Substitutions in a minibinder against a bacterial luciferase-like protein

The starting design is an 81-residue minibinder with three helices and two strands, set against a bacterial luciferase-like domain-containing protein.

Target: MPDPYKNMMDPYLSLMTAANATTTLKLGTGIALLMERDIFAQAKTIATLDRLSGGRVIVGTGVGWNQEEYENANTHPFNKRYAVLRETVEATRILWSQPEAGYKGKYIAFDPVWANPKPLQQGGPKVFLGAMGPLGRKHAASWADGWYPVDVAMGDVAKTVESFREEVKQAGRDPADIDINIQIMDTGNLDKLKEYRDMGIERATIGVSMDLWDKPEAMLPMIDEYAKVIPELAR

Starting binder: MREMTEEEAGDFLIDLANAPGVAISIGIPLKGPKGENIVLEVSSIKYSEELKEVIKGLEIDYEKMFFLVLERLIEIEKRLN

This is the structural model for those sequences.
Amino acid sequence: MPDPYKNMMDPYLSLMTAANATTTLKLGTGIALLMERDIFAQAKTIATLDRLSGGRVIVGTGVGWNQEEYENANTHPFNKRYAVLRETVEATRILWSQPEAGYKGKYIAFDPVWANPKPLQQGGPKVFLGAMGPLGRKHAASWADGWYPVDVAMGDVAKTVESFREEVKQAGRDPADIDINIQIMDTGNLDKLKEYRDMGIERATIGVSMDLWDKPEAMLPMIDEYAKVIPELAR
Amino acid sequence: MREMTEEEAGDFLIDLANAPGVAISIGIPLKGPKGENIVLEVSSIKYSEELKEVIKGLEIDYEKMFFLVLERLIEIEKRLN
């Protein structure tokens, strides 16, 4: 049986190809496991993509669920994965903003280095955290620029969004500064986009249902259908 | 698979939402012209035995999917301008 993962392409090179072919399209990872790559090389790659795309990069990240995969890629304990990710993002933001960038955390540390280029977006691309559990949500509320939940795991979406915004306030941050991008697995109900807009959700991310994953052309009618709603959302 | 904690179940759902079949996805701006533009999202989710079972037997042409989606997004940008 073919391994469906064996042909996945590098996200940053794929996004660079899209950057060259477009002028306004935003270029995102949804998601990249940031702590599973060399921090210096990745910070440079993302900064380069951000500059060459004219500042269109968004970084979606997460910790990944699988302990064995995590431990193959990381030297730190699995039960600390959210703390390791937080330090990875903090250190990356320093590499993106400081002329001589050093970092000293519990899990990540390095003496000051010259880290260039800097991203075009001041301070670096926005970083969104995909997380559904209580610990992950607390992390998103505490340090991420946005939250990337999955619709089918939220139950009452409106109540869950309100609860997350209270967590943002409790972390000492303004909920208006923390975006929400909802990942839709329950596809096909276009009216939900207007409901999510009315809840203050900034973006809805879609793909095709699982029974169509081996049919790449199935993306096209889905994209067309959802794109027709964009002008209607302006009201 | 061992019984998952609430946190692990949530992490699994995030990985599933970014599984190989949705390795290419699009972000629809919900605030219309006041919001951001469409986002092309590309995933780098690593291998998972649980995801392998969910998608067993599928052969996914990522390169074709990527270029089909990109070509369509170029067309949509022109229509929305």
């Amino acid at each position: 049986m073919p391994d469906p993962y064996k042909n996945m392409m590098d996200p940053y090179l794929s996004l660079m190809t899209a950057a060259n072919a477009t002028t306004t399209l935003k270029l995102g990872t949804g998601i990249a496991l940031l702590m599973e790559r060399d921090i210096f090389a990745q910070a440079k790659t993302i900064a380069t993509l951000d500059r060459l795309s004219g500042g269109r990069v968004i970084v979606g990240t997460g910790v990944g669920w699988n302990q064995e995969e995590y431990e193959n890629a990381n030297t730190h304990p699995f039960n600390k994965r959210y703390a390791v990710l937080r330090e990875t993002v903090e250190a990356t933001r320093i590499l993106w903003s400081q002329p001589e960038a050093g970092y000293k955390g519990k899990y990540i540390a390095f003496d000051p280095v010259w880290a260039n280029p800097k991203p075009l977006q001041q301070g670096g691309p926005k970083v969104f955290l995909g997380a559904m559990g209580p610990l992950g949500r607390k992390h998103a509320a505490s340090w991420a620029d946005g939250w990337y939940p999955v619709d089918v795991a939220m139950g009452d979406v409106a109540k869950t969004v309100e609860s997350f915004r209270e967590e943002v306030k409790q972390a000492g941050r303004d909920p208006a500064d923390i975006d929400i991008n909802i990942q839709i697995m329950d596809t096909g109900n276009l009216d939900k986009l207007k409901e999510y807009r009315d809840m203050g959700i900034e973006r809805a991310t879609i793909g095709v249902s699982m029974d169509l994953w081996d049919k790449p052309e199935a993306m096209l009618p889905m994209i067309d259908e959802y794109a027709k709603v964009i002008p209607e959302l302006a009201r | 698979m061992r019984e998952m904690t609430e946190e692990e179940a949530g992490d699994f759902l995030i990985d599933l939402a970014n599984a190989p079949g949705v390795a290419i996805s699009i972000g629809i701006p919900l605030k219309g012209p006041k919001g951001e533009n469409i986002v092309l999202e590309v995933s780098s989710i690593k291998y998972s035995e649980e995801l392998k079972e969910v998608i067993k037997g599928l052969e996914i042409d990522y390169e074709k999917m990527f270029f089909l989606v990109l070509e369509r997004l170029i067309e949509i940008e022109k229509r929305l301008n």

Helix 1 lies by target W65 and Y82, and helix 3 runs along target P216 to I223. Strand 1 pairs with target A204 to I206, strand 2 with target K26 to G30. Residues not marked as the target's are the binder's. All complexes here are computer models, and all outcomes are predictions rather than measurements.

Round 1. F12, in helix 1, rests on target W65; F67, in helix 3, grazes target T17. Would F12M+F67L be predicted to bind more weakly than the starting design, or more strongly? Result: Probably neither. M12 still meets target W65, while L67 makes no lasting contact. Neither aromatic ring seems essential.

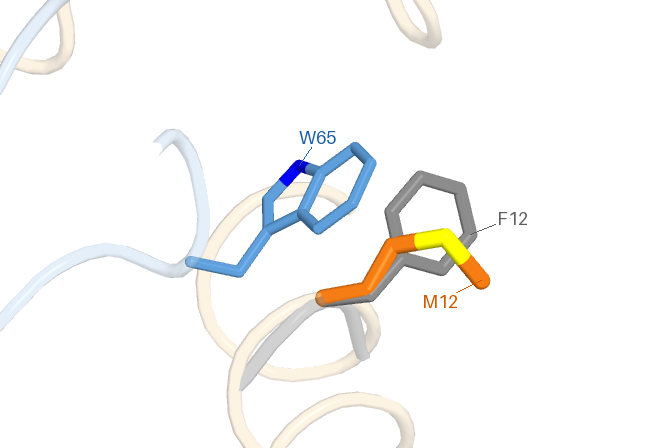
F12M beside target W65, with the old side chain gray, the new one orange and target residues blue. The close-ups each come from a single predicted structure, whose polar contacts are dashed; the text goes by what most predictions agree on, which may be fewer bonds.

Round 2. I24, in strand 1, brushes target M219; M65, in helix 3, contacts target P216 and M219. Is I24L+M65K expected to strengthen binding? Result: No, it is probably neutral. Both keep their neighbours, and K65 adds a hydrogen bond to the target W213 backbone. Lysine's long carbon chain may stand in for methionine.

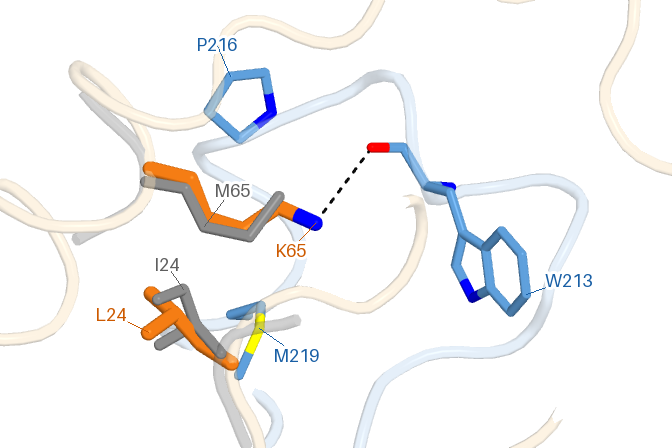
M65K and I24L near target W213, P216 and M219.

Round 3. L51, in helix 2, leans on target Y5. Is a colleague right to expect poorer binding from L51V? Result: No, predicted binding is comparable. The shorter valine hardly reaches target Y5, suggesting that this contact contributes little.

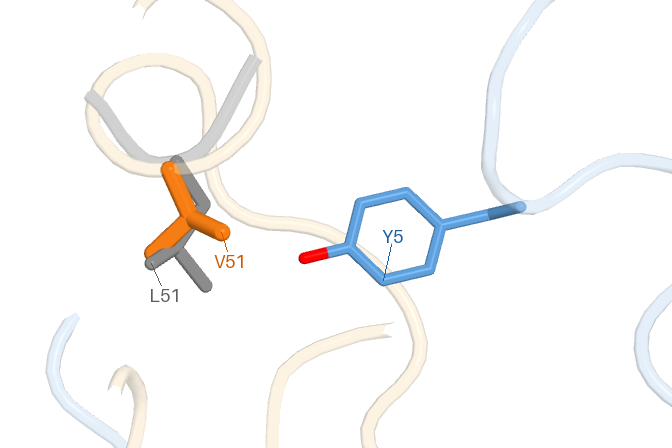
L51V beside target Y5.

Round 4. Loop residue K31 forms a salt bridge with target E202; I38, in strand 2, contacts target L25 and I230 and pairs with target K26. Does K31N+I38V gain or lose predicted affinity? Result: Neither. N31 instead hydrogen-bonds to the backbone of target R197 and I201, and V38 loses target I230 but stays paired. The new bonds may offset the losses.

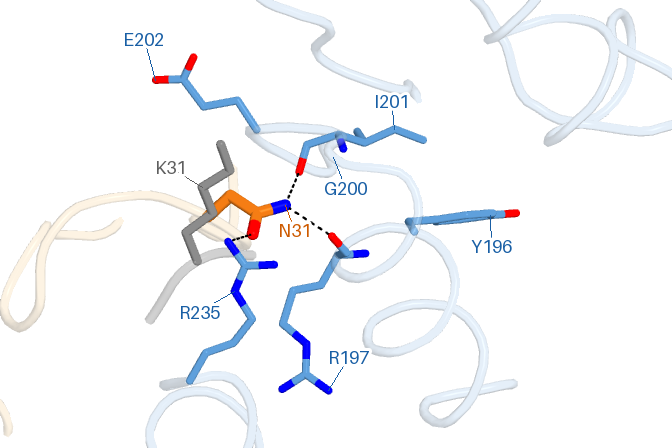
K31N near target R197, I201 and E202.

Round 5. E7, in helix 1, hydrogen-bonds to the backbone of target L135 and G136; loop residue P20 touches target Y5 and M8. Does E7Q+P20L reduce predicted binding? Result: No, it holds. Q7 keeps those bonds and adds others to target Y82 and M132, while L20 shifts to target M210 and W213. Position 7 apparently can do without its charge.

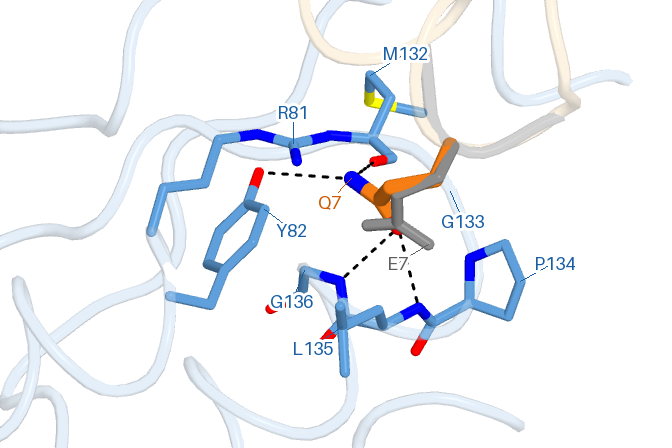
E7Q among target Y82, M132, L135 and G136.

Round 6. R72, in helix 3, contacts target L220 and forms a salt bridge with target D224. Would R72V be predicted to bind more weakly or more strongly? Result: More strongly, most likely, and it becomes the current lead. V72 gives up the bridge and nestles against target L220 and I223. Strand 1 also shifts, pairing I24 rather than I26 with target I206. A compact nonpolar side chain probably suits this greasy patch better.

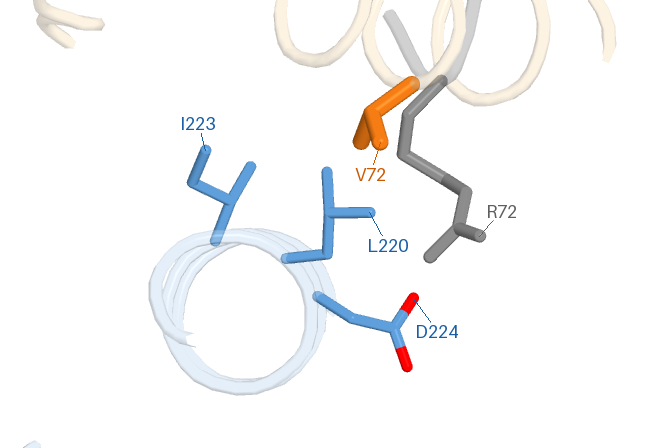
R72V beside target L220, I223 and D224.

Round 7. E7 still bonds to target L135 and G136; R79, in helix 3, has no lasting target contact. Is E7Y+R79H likely to improve on the current lead? Result: No, predicted binding is far weaker. The variant cannot be placed reliably, so its contacts are unknown. Tyrosine may be too bulky for the glutamate's site, though the pair does not isolate it.

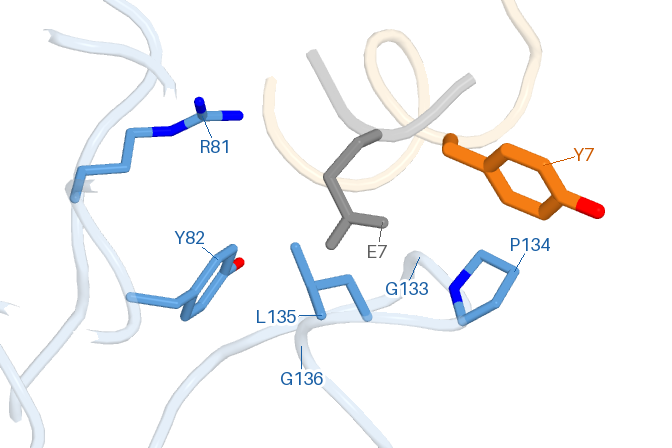
E7Y near target Y82, L135 and G136.

Round 8. Loop residue G35 skims target T24 and L25. Is G35Q predicted to bind more poorly, as a colleague supposes? Result: No, modelled binding is similar. Q35 settles against target T24, so there appears to be room for a side chain, but little reward.

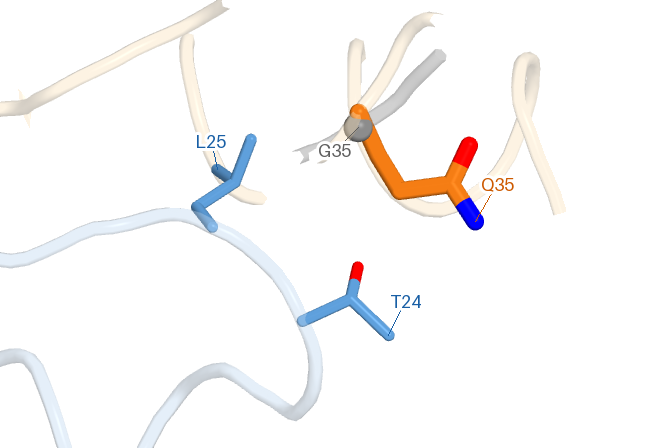
G35Q beside target T24 and L25.

Round 9. Besides its hydrogen bonds, E7 contacts target Y82, G133, P134 and L135. Does E7I alone gain or lose predicted affinity? Result: It loses heavily, and no dependable binding arrangement emerges. Isoleucine's side chain cannot hydrogen-bond. With glutamine tolerated and the tyrosine variant faring badly, the site seems to need a slender, flexible side chain with a polar tip.

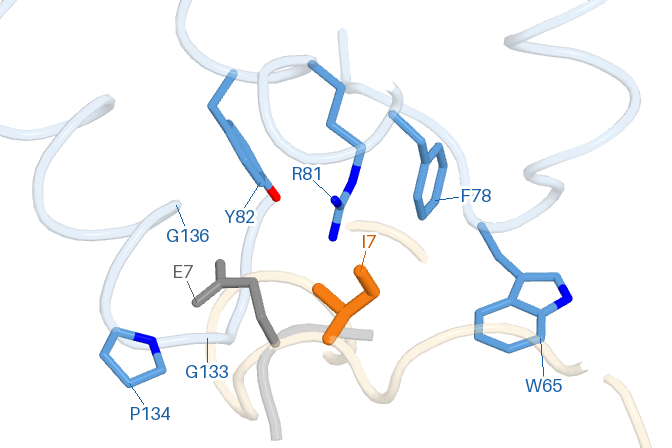
E7I overlaid on the earlier design's pose, near target Y82, G133 and G136.

Round 10. S25, in strand 1, hydrogen-bonds to target R203 and touches target T205; G35 lies just by target T24. Does S25H+G35S reduce predicted binding? Result: Yes. H25 bonds to target Q183 instead, S35 has no persistent contact, and strand 1 slips back to its starting register. Since position 35 accepted glutamine, histidine's bulk is the likelier cause, though unproven.

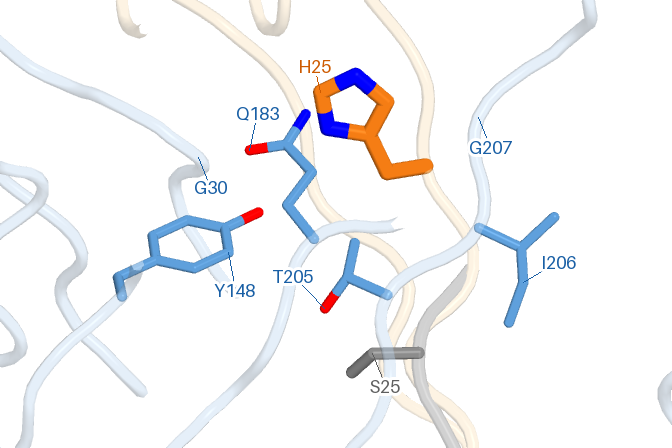
S25H near target Q183, T205 and I206, with the old binder overlaid on the new pose.

Round 11. Loop residue Y47 touches target Y5 and bonds through its backbone to target N66; V72 sits against target L220 and I223. Would modelled binding be weaker or stronger with Y47P+V72R? Result: Weaker, most likely. P47 keeps target Y5 but loses the bond. R72 regains its salt bridge, while I24 unpairs from target I206. Undoing round 6 could explain the decline, although proline may contribute.

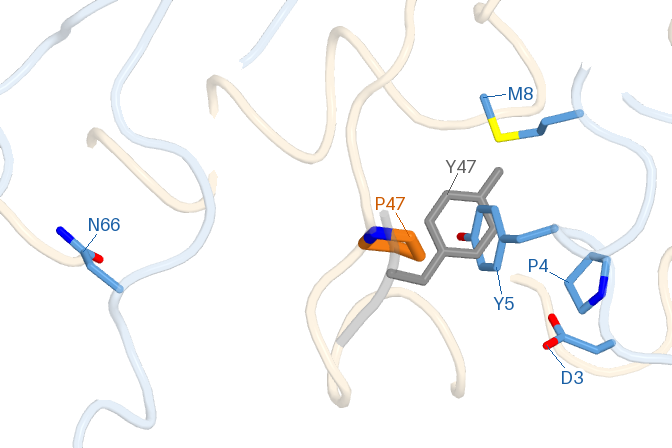
Y47P near target Y5 and N66.

Round 12. E8 and F12, in helix 1, both lie against target W65. Is E8M+F12R expected to strengthen binding? Result: No, it is predicted to weaken it greatly. M8 moves to target F78, R12 stays by target W65, and I24 again loses its pairing. Removing a negative charge and adding a positive one near target R81 may be unfavourable, but neither substitution is tested alone.

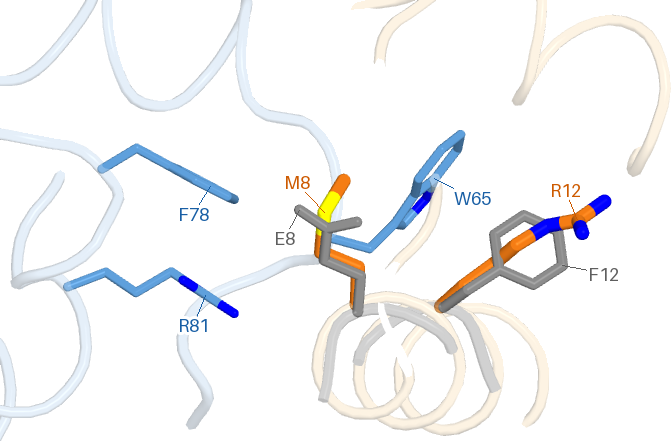
E8M and F12R near target W65, F78 and R81.

Round 13. F12 contacts target W65; E77, in helix 3, hydrogen-bonds to the backbone of target T23, T24 and L25. A colleague predicts poorer binding for F12Y+E77D; do the models agree? Result: Yes, they do. Yet Y12 still meets target W65, and D77 retains those backbone bonds. The contacts do not explain the loss or show which substitution causes it.

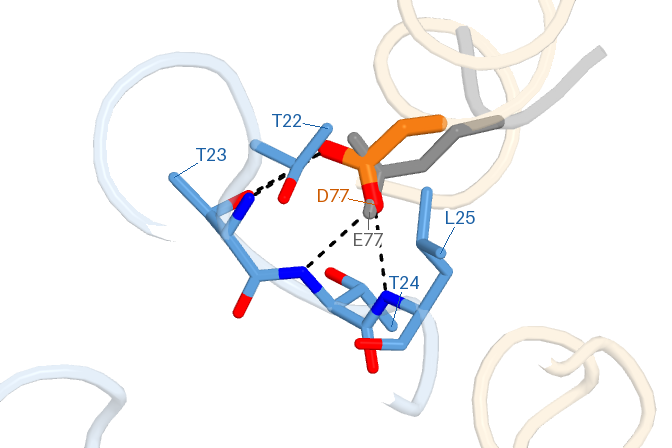
E77D beside target T22, T23, T24 and L25.

Round 14. L40, in strand 2, pairs through its backbone with target K26 and G28. Does L40N gain or lose predicted affinity? Result: It loses a great deal, leaving the complex's arrangement uncertain. Asparagine is polar and a poor strand former, so it may unsettle the pairing.

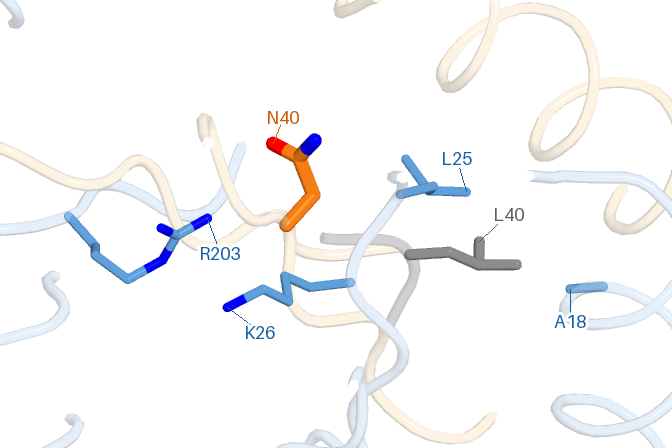
L40N overlaid on the earlier design's pose, near target A18, L25 and K26.

Round 15. Loop residue L30 touches target A234; E41, in strand 2, hydrogen-bonds to target Y148 and T205. Does L30P+E41K reduce predicted binding? Result: No, it increases it, and this variant becomes the current lead. P30 contacts target L233 and A234. K41 keeps both bonds and also lies against target G30, Y148 and T205. A stiffer loop, lysine's longer reach, or both could be responsible.

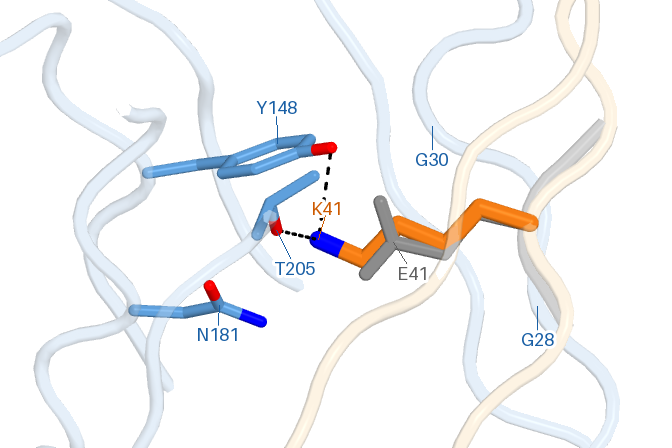
E41K among target G30, Y148 and T205.

Round 16. Loop residue K46 contacts target E36 and E69. Would K46R be expected to bind more weakly or more strongly? Result: Predicted binding is roughly equal, so the current lead stays. R46 forms a salt bridge with target E69 but leaves target E36, perhaps an even trade.

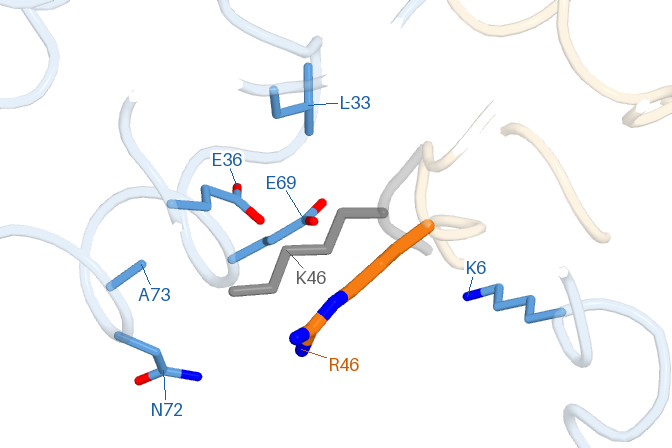
K46R near target E36 and E69.

The best design carries R72V+L30P+E41K and is predicted to bind far better than the start.

Final binder: MREMTEEEAGDFLIDLANAPGVAISIGIPPKGPKGENIVLKVSSIKYSEELKEVIKGLEIDYEKMFFLVLEVLIEIEKRLN

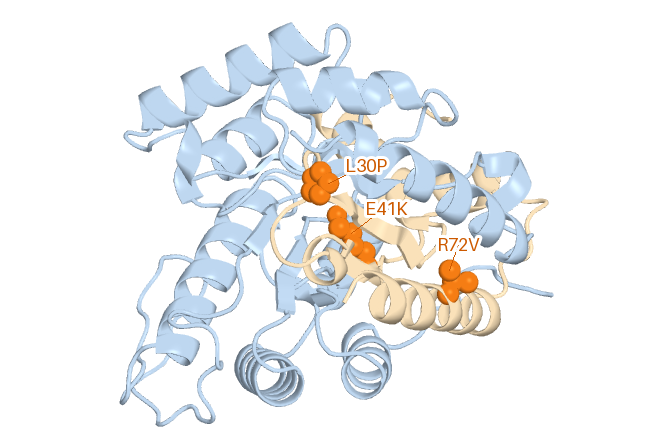
The final complex, target pale blue and binder pale orange, with substituted side chains as orange spheres.

The predictions favor a binder that pairs with both target strands, through I24 and I26 on one side and I38, L40 and V42 on the other. Position 7 wants glutamate, or perhaps glutamine, facing the backbone of target L135 and G136. Position 40 prefers strand-forming leucine to asparagine, and position 72 prefers compact, nonpolar valine against target L220 and I223. Proline at 30 and lysine at 41 are favored as a pair. Less certainly, keep position 25 small, E8 and Y47 in place, position 12 nonpolar against target W65, and E77 by target T23 to L25.

Above all, the models advise against isoleucine (and probably tyrosine) at 7, asparagine at 40, and E8M+F12R. They give little reason to chase extra salt bridges at positions 46 or 72.